# Reading substitutions in a minibinder against a fish C-type lectin domain-containing protein

The target is a C-type lectin domain-containing protein from Acanthomorphata, the spiny-rayed fishes. The structures and binding effects described here are all computed by models, and none is an experimental finding.

Target sequence: EERADVEEAQAPDKQLFLCVSPVRFSFCPDGWFKHGARCFRFVNSPMSWHNAEEYCNSLGAQLPSASNPSEYRFLQQLTQTASQTTAWLGGFYLQSRWMWIDRQGFYYANWYSQATATSYPCIYLNSNKGWSNANCNTNLRFICSVSPGSC

Starting binder, the first parent sequence: GVREAYREIVRIAREDPVGNAREIARRIGELYRELEEAVSRSDSEEVHYTLRLVLFYYRYFQELVASGASPDEIVRALRRVLASIRELVDLLEQ

Predicted starting complex, target first:
């Protein structure tokens, strides 16, 4: 079994998000849902935060940020539609900062509860409350997101 | 340089990623310090952000090695830290 950086770029799935023609119509692939300029997919397989991020990356996507109330509400609705109450988001804590793995700025916060960040450095959404943090090894379902700018 | 150090770590990982995990972790730590120094000379937010990702994935990999996690978890964590290092080295060479 190949390890390390041995052509982890053998993921042609990134071509699923080609920006062939940026018309105002939806261009998210089947099973992905558009909100704003992004496509989102709920993955109903519980994984650690790290394994979930790796799974999203294999699809050319990332664990999502929630940068405003409308976006967080959409993610909650997606989670509810999947009949789940929680899902990993792409928020993580490092060196006294919360950050989003998809590189969005962490300016909006909607904490329902926040445990000690150094012990619980990964953010998950609650489908009917603000988000919380947990140990990154906890197995939760998750959402993947992709930006059309990756074309 | 950092590219050569990265390639040597990849070579060691290909031979036996689990058996060499502690040596790999040590070498990544040495490479991280070199990367940190190189990044300190850049004003690019993307470069600095990517260095933080390297540290985040590196600490997770170290934790799994120290705790004796399953071989599959160790390999997947190693892939993530090495992918982030590759991204950072690529950015620094632009």
């Amino acid at each position: 079994e190949e390890r390390a950086d041995v052509e982890e770029a053998q993921a042609p799935d990134k071509q699923l998000f080609l920006c062939v023609s940026p018309v105002r119509f939806s261009f998210c692939p089947d099973g992905w849902f558009k909100h704003g300029a992004r496509c989102f997919r709920f993955v109903n397989s519980p994984m650690s935060w790290h394994n979930a991020e790796e799974y999203c990356n294999s699809l050319g996507a990332q664990l999502p940020s929630a940068s405003n109330p409308s976006e967080y509400r959409f993610l909650q609705q997606l989670t509810q539609t999947a009949s789940q109450t929680t899902a990993w988001l792409g928020g993580f804590y490092l060196q006294s900062r919360w950050m989003w793995i998809d590189r969005q700025g962490f300016y909006y916060a909607n904490w329902y509860s926040q445990a000690t960040a150094t012990s619980y450095p990964c953010i998950y959404l609650n489908s009917n409350k603000g988000w919380s943090n947990a140990n990154c090894n906890t197995n939760l379902r998750f959402i993947c997101s992709v930006s059309p700018g990756s074309c | 340089g950092v590219r050569e150090a990265y390639r040597e770590i990849v070579r060691i990982a290909r031979e036996d990623p689990v058996g060499n995990a502690r040596e790999i972790a040590r070498r990544i730590g040495e490479l991280y310090r070199e990367l940190e120094e190189a990044v300190s000379r850049s004003d690019s937010e993307e470069v600095h952000y990517t260095l933080r990702l390297v540290l985040f994935y590196y600490r997770y990999f170290q934790e799994l090695v120290a705790s004796g996690a399953s071989p599959d978890e160790i390999v997947r964590a190693l892939r993530r830290v090495l992918a982030s290092i590759r991204e950072l080295v690529d950015l620094l060479e632009q």

## p.Arg80Ile

The interaction made by the p.Arg80Ile variant is predicted to lose a great deal of strength against the parent sequence, which stays in place. Arg80 lies on the binder's fourth helix and rests against the target's Glu54. With isoleucine, the model no longer places the binder with any confidence. A likely reason is charge: isoleucine is greasy and neutral, so it cannot answer an acidic neighbor as arginine can.

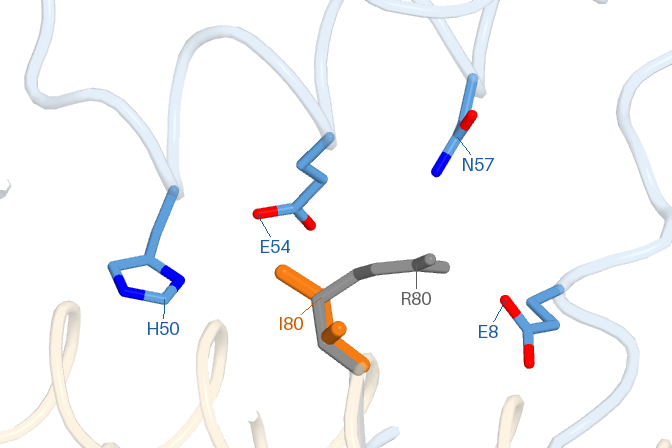
The p.Arg80Ile substitution, with the old side chain in gray, the new one in orange and target residues Glu54, His50 and Asn57 among those in blue. In every panel, a dashed line is a polar contact in that particular model; the description keeps to bonds found in a majority of the models.

## p.Tyr60Thr, p.Arg76Gln and p.Arg79Leu

Together, p.Tyr60Thr, p.Arg76Gln and p.Arg79Leu likely make the binder much looser than the parent sequence, which is kept. In the parent, Tyr60 on helix 3 packs against the target's His50. On helix 4, Arg76 hydrogen-bonds to the target's Asn51 and lies against its Glu54, while Arg79 touches its Ala4. The model finds no dependable placement for the variant. Losing two positive charges and an aromatic ring may all matter, but the set cannot say which loss counts most.

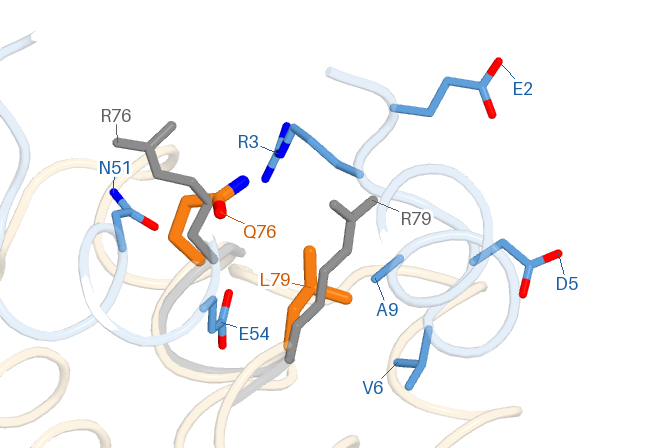
The p.Arg79Leu and p.Arg76Gln substitutions, with target residues Glu54, Asn51 and Asp5 among those drawn.

## p.Val18Ala

The p.Val18Ala substitution is predicted to be beneficial for binding the target, relative to the parent sequence, and it is carried forward. Residue 18 sits in a loop of the binder and has no lasting contact with the target, either as valine or as alanine. The contacts therefore do not explain the gain. An indirect effect through the binder's own fold is possible, but nothing here shows it.

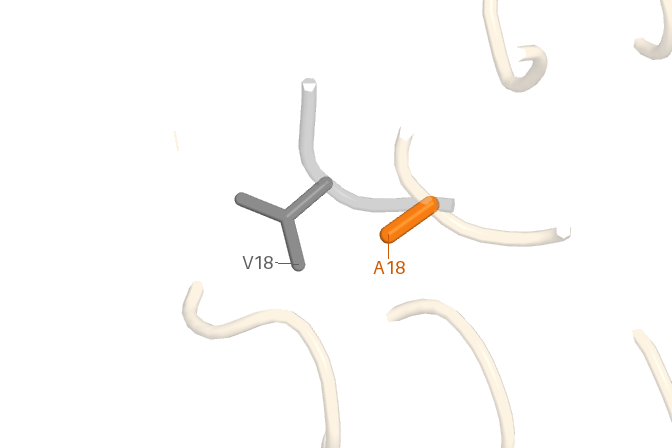
The p.Val18Ala substitution, with no target residue close enough to be drawn.

## p.Leu64Lys

The interaction made by the p.Leu64Lys variant is predicted to keep roughly the strength of the parent sequence, which does not change. Leu64, on helix 3, has no steady partner on the target; Lys64 forms a hydrogen bond to the target's Asn137. Elsewhere, the binder's Tyr57 now packs on the target's His50, but Arg52 and Arg76 lose their packing on the target's Arg97 and Glu54. These small gains and losses may simply offset one another.

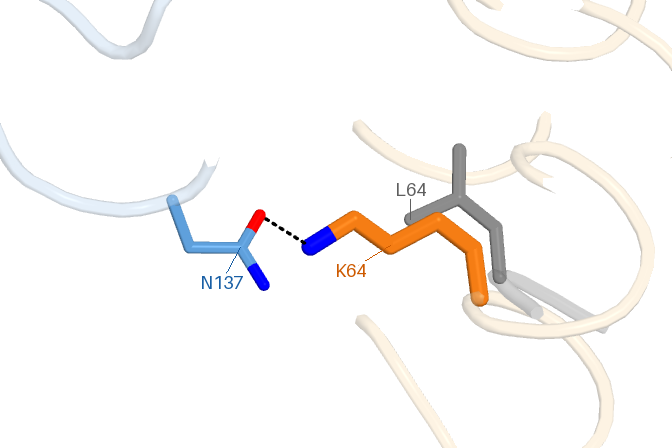
The p.Leu64Lys substitution, with target residue Asn137 drawn.

## p.Tyr60Arg

The p.Tyr60Arg substitution likely makes the binder tighter than the parent sequence, and it is carried forward. On helix 3, Tyr60 packs against the target's His50, and Arg60 does the same after the modelled pose shifts. Arginine is long enough to keep that contact while bringing a positive charge to a region that holds the target's Glu53 and Glu54. That may help, although no new contact at this position proves it.

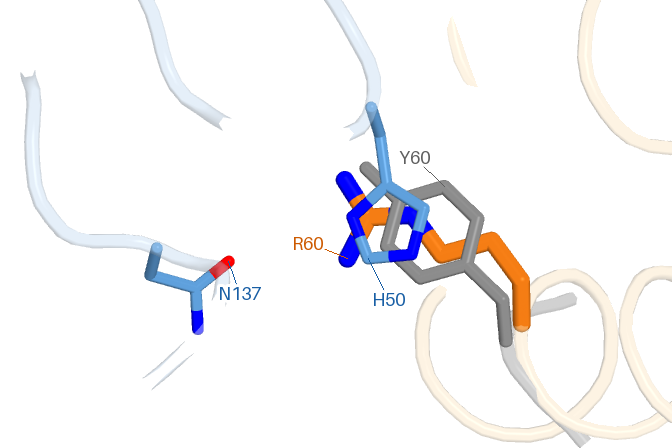
The p.Tyr60Arg substitution, with target residues His50 and Asn137 drawn.

## p.Leu53Pro

The p.Leu53Pro substitution is predicted to be strongly detrimental to binding the target, relative to the parent sequence, which stays. Leu53 lies in helix 3 and only grazes the target's Phe92, Ile101 and Arg103, so lost contact is an unlikely main cause. Proline disrupts helices, and this helix carries much of the interface. The model offers no credible pose for the variant, which fits that reading.

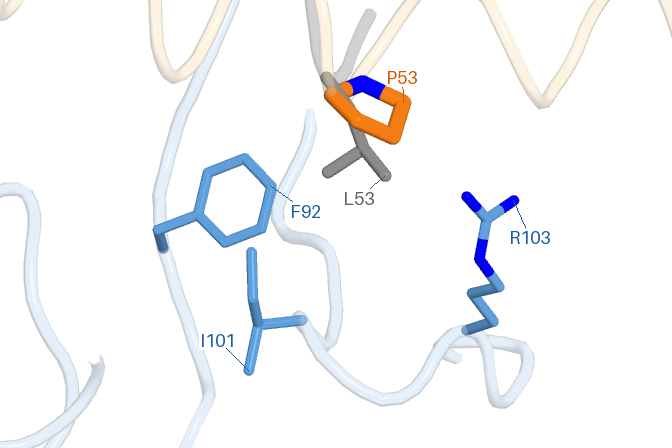
The p.Leu53Pro substitution, with target residues Phe92, Ile101 and Arg103 drawn.

## p.Arg76Tyr

The interaction made by the p.Arg76Tyr variant is predicted to lose much of its strength against the parent sequence, which is retained. Arg76, on helix 4, forms a salt bridge with the target's Glu54. Tyr76 cannot, and in a shifted pose it makes only slight contact with the target's Ala9. Losing a positive charge opposite an acidic residue is the plainest explanation.

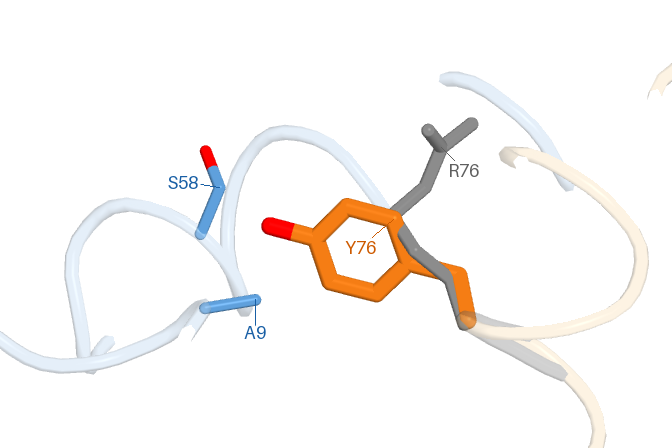
The p.Arg76Tyr substitution, with target residues Ala9 and Ser58 drawn.

## p.Thr50Ile

The p.Thr50Ile substitution likely makes the binder neither clearly tighter nor clearly looser than the parent sequence, which is unchanged. Thr50, on helix 3, hydrogen-bonds to the target's Arg103; Ile50 cannot, and has only marginal contact with that residue. The lost hydrogen bond apparently contributes little to the predicted binding.

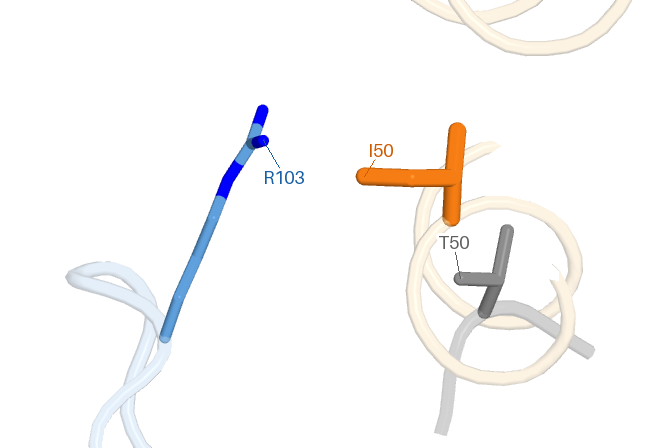
The p.Thr50Ile substitution, with target residue Arg103 drawn.

## p.Leu55Thr

The p.Leu55Thr substitution is predicted to be detrimental to binding the target, relative to the parent sequence, which stays. Leu55, on helix 3, packs on the target's Leu94 and Gln95. Thr55 keeps only the contact with Leu94, and the binder's Arg59 loses its own packing there. Threonine is smaller and more polar than leucine, so it probably covers this greasy spot less well.

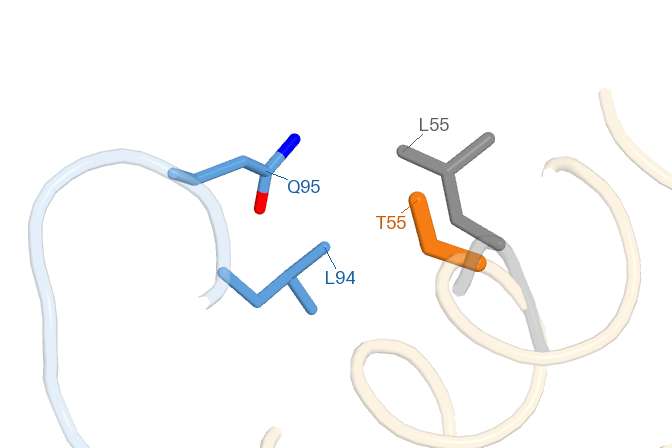
The p.Leu55Thr substitution, with target residues Leu94 and Gln95 drawn.

## p.Phe56Leu, p.Leu64Lys and p.Ser67Glu

The interaction made by the variant combining p.Phe56Leu, p.Leu64Lys and p.Ser67Glu is predicted to gain strength over the parent sequence, and all three are carried forward. All lie on helix 3. Phe56 packs on the target's Trp49, His50 and Phe92, whereas Leu56 keeps only Phe92; positions 64 and 67 have no steady target contact before or after.

The pose shifts, and Arg60 gains a hydrogen bond to the target's Asn51 and a salt bridge with its Glu54. Arg76 gives up its salt bridge with that same glutamate, Tyr57 loses a hydrogen bond to the target's Glu53, and Arg52 gains packing on its Gln95. Arg60's new charge pairing may account for part of the gain, but the three substitutions cannot be credited separately.

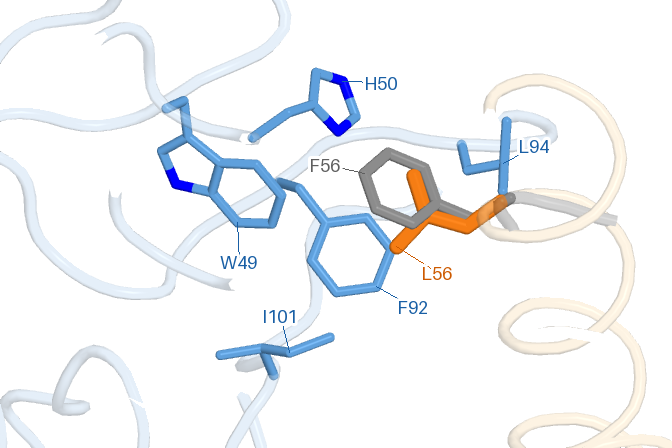
The p.Phe56Leu substitution, with target residues Trp49, His50 and Phe92 among those drawn.

## p.Glu73Ala and p.Ser84Ala

Together, p.Glu73Ala and p.Ser84Ala likely make the binder tighter than the parent sequence, and both are carried forward. Both positions are on helix 4, and neither contacts the target before or after. The one contact gained is distant from them in sequence: Tyr32, on helix 2, hydrogen-bonds to the target's Gln95. That may contribute, but how the alanines would bring it about is unclear, as is the share of each.

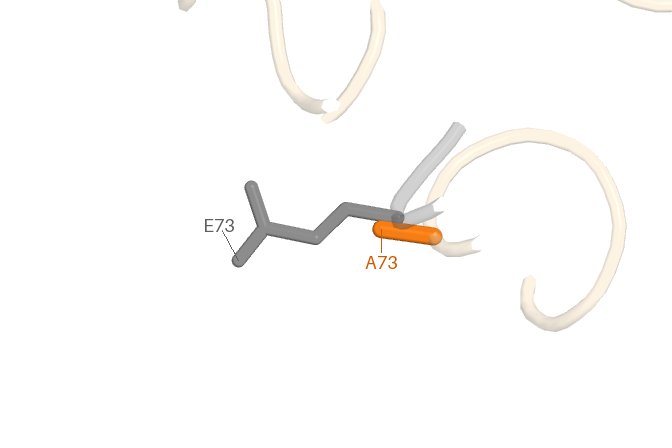
The p.Glu73Ala substitution, with no target residue close enough to be drawn.

## p.Arg14Tyr, p.Tyr49His and p.Leu55Ile

The combination of p.Arg14Tyr, p.Tyr49His and p.Leu55Ile is predicted to be detrimental to binding the target, relative to the parent sequence, which stays. Arg14, on helix 1, forms a salt bridge with the target's Asp5, and Tyr14 loses it. On helix 3, Tyr49 packs on the target's Met99 and Arg103 and hydrogen-bonds to the backbone of its Trp100 and Ile101; His49 keeps only Arg103 and the Trp100 bond. Ile55 still packs on the target's Leu94 and Gln95, as leucine does. The lost charge pair and the smaller ring are both plausible causes, but they are not separated.

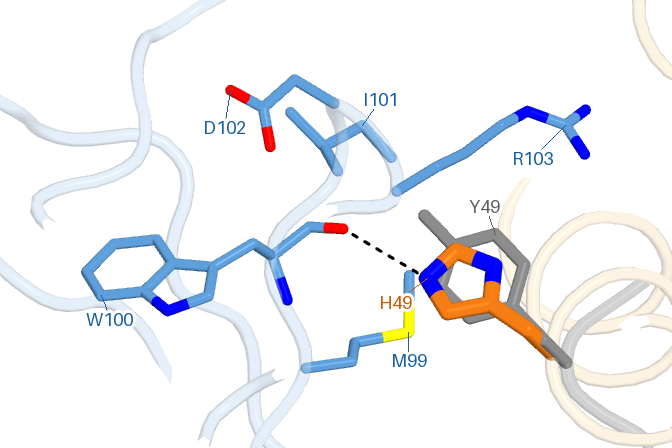
The p.Tyr49His substitution, with target residues Met99, Trp100, Ile101, Asp102 and Arg103 drawn.

## p.Glu87Tyr

The interaction made by the p.Glu87Tyr variant is predicted to lose much of its strength against the parent sequence, which is kept. Glu87, on helix 4, forms a salt bridge with the target's Arg103, which Tyr87 hardly meets. The pose shifts, and contacts made by the binder's Tyr32, Arg52 and Arg80 also disappear. Removing the negative charge that faces Arg103 is the likely trigger.

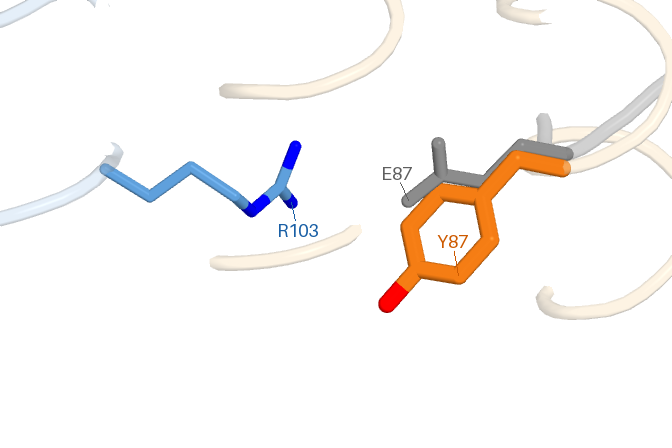
The p.Glu87Tyr substitution, with target residue Arg103 drawn.

## p.Arg86Ala

The p.Arg86Ala substitution likely makes the binder neither tighter nor looser than the parent sequence, which does not change. Arg86 is next to Glu87 on helix 4 but has no steady contact with the target, and neither does Ala86. With no partner to lose, a neutral prediction is unsurprising.

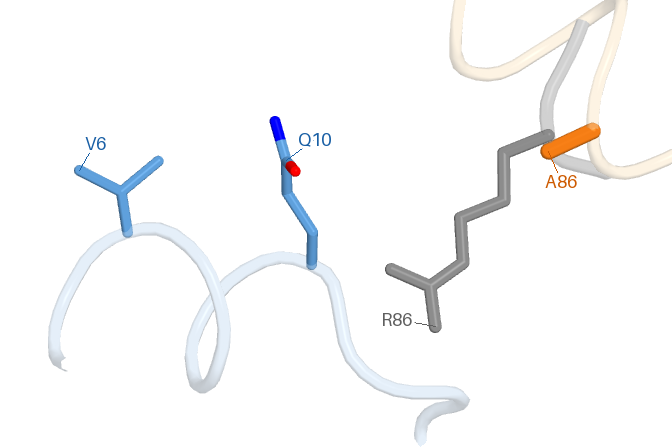
The p.Arg86Ala substitution, with target residues Val6 and Gln10 drawn.

## p.Leu56Glu

The p.Leu56Glu substitution is predicted to be strongly detrimental to binding the target, relative to the parent sequence, which stays. Leu56, on helix 3, packs on the target's Trp49 and Phe92. Glutamate would set a negative charge against these aromatic residues, a poor match, and the model cannot place the variant reliably.

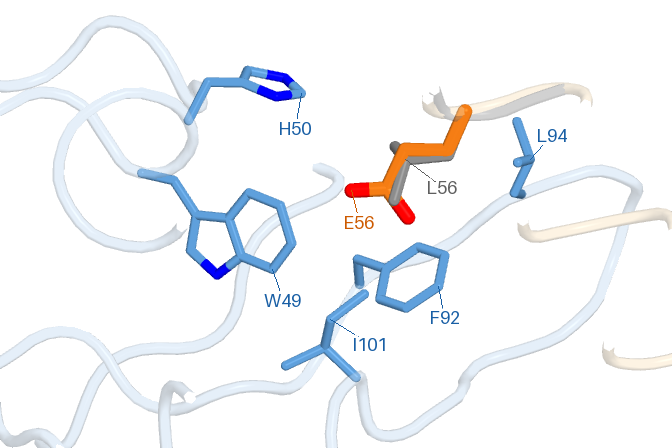
The p.Leu56Glu substitution, with target residues Trp49, His50 and Phe92 among those drawn.

## p.Glu36Asp and p.Glu87Leu

The interaction made by the variant combining p.Glu36Asp and p.Glu87Leu is predicted to lose much of its strength against the parent sequence, which is retained. Glu36, on helix 2, has only a faint contact with the target's Gln95, and Asp36 has none that lasts. On helix 4, Leu87 cannot form Glu87's salt bridge with the target's Arg103. That lost charge pair is the more obvious suspect, though the two changes are made together.

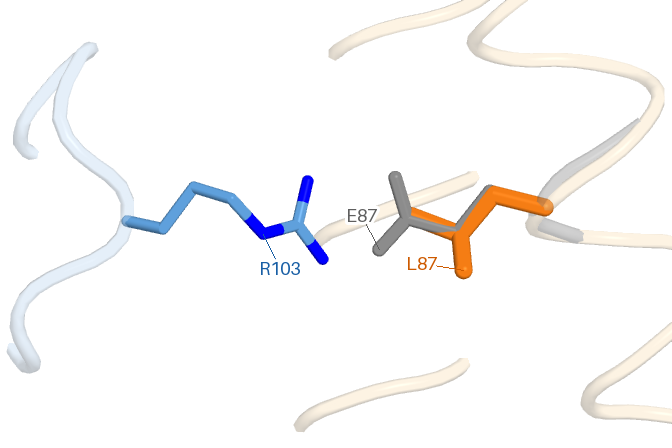
The p.Glu87Leu substitution, with target residue Arg103 drawn.

## p.Arg60Ala

The p.Arg60Ala substitution likely makes the binder much looser than the parent sequence, which stays. Arg60, on helix 3, packs on the target's His50, hydrogen-bonds to its Asn51 and forms a salt bridge with its Glu54. Ala60 keeps only the His50 contact. New contacts appear elsewhere, including one from the binder's Glu63 to the target's Asn137, but they evidently do not make up for the lost charge and reach.

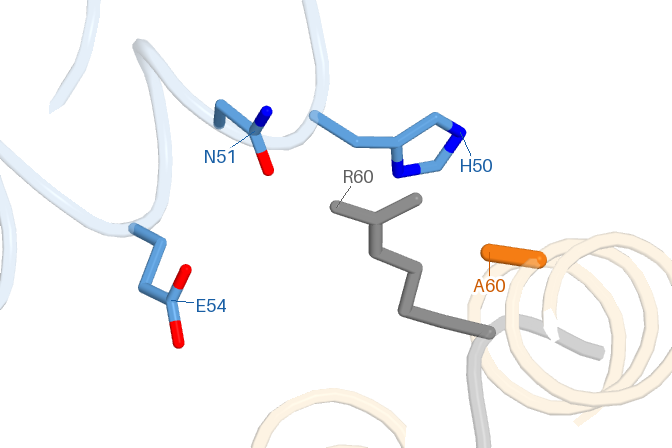
The p.Arg60Ala substitution, with target residues His50, Asn51 and Glu54 drawn.

## p.Arg14Leu, p.Leu53Asn and p.Arg60Lys

The combination of p.Arg14Leu, p.Leu53Asn and p.Arg60Lys is predicted to be strongly detrimental to binding the target, relative to the parent sequence, which stays. Leu14 cannot form Arg14's salt bridge with the target's Asp5. Asn53 puts a polar group where leucine lightly touches the target's Phe92, Ile101 and Arg103. Lys60 keeps the positive charge of Arg60, which pairs with the target's Glu54. The model settles on no trustworthy pose, so the damage cannot be assigned to any one change.

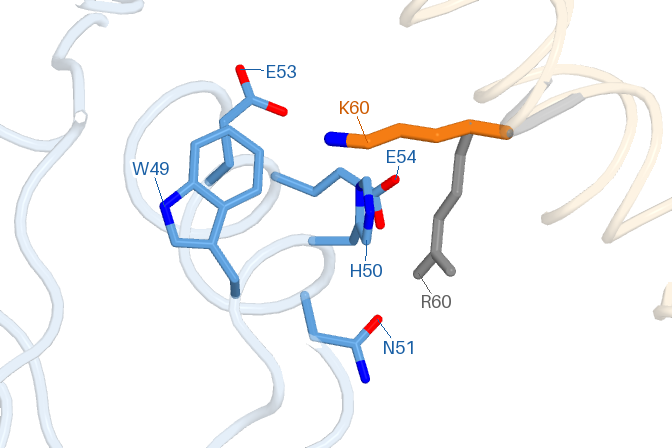
The p.Arg60Lys substitution, with target residues His50, Asn51, Glu53 and Glu54 among those drawn.

## The final design

The best design is the variant that adds p.Glu73Ala and p.Ser84Ala. It also carries p.Val18Ala, p.Tyr60Arg, p.Phe56Leu, p.Leu64Lys and p.Ser67Glu, and it is predicted to bind far better than the starting binder.

Final sequence: GVREAYREIVRIAREDPAGNAREIARRIGELYRELEEAVSRSDSEEVHYTLRLVLLYYRRFQEKVAEGASPDAIVRALRRVLAAIRELVDLLEQ

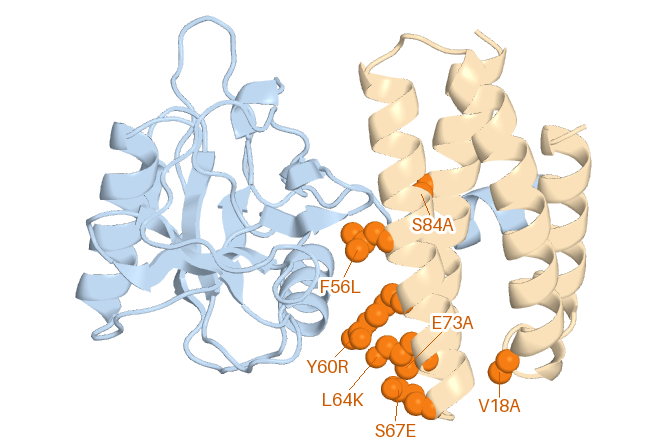
The whole final complex, with the target in pale blue, the binder in pale orange and the side chains that differ from the start as orange spheres.

## What this target wants from a binder

The predictions favor a binder whose third helix lies against the target's strands and nearby loops, with charged side chains around it. Position 55 wants a greasy side chain against the target's Leu94 and Gln95: threonine is worse there, while isoleucine is tested only in company. Position 56 accepts leucine, within a favorable set, but not glutamate. Position 53 should avoid proline. Tyr49 is worth keeping for its packing and hydrogen bonds, although histidine there is never tested alone.

Charge should complement the target. Arginine suits position 60, near Glu54, where alanine costs a great deal and lysine remains unresolved. Arg80 is also best kept: in the final model it pairs with the target's Glu53. Arg76 resists change to tyrosine, even though its own salt bridge is absent from the final model. Glu87 answers the target's Arg103, and neither tyrosine nor leucine replaces it well. Arg14 pairs with Asp5, but both of its replacements come in mixed sets.

Not every contact matters equally. Losing the hydrogen bond from Thr50 costs little, and Arg86 can become alanine without a clear penalty. The gains that include alanine at positions 18, 73 and 84 show that residues away from the interface can also shift a prediction, for reasons the contacts do not reveal.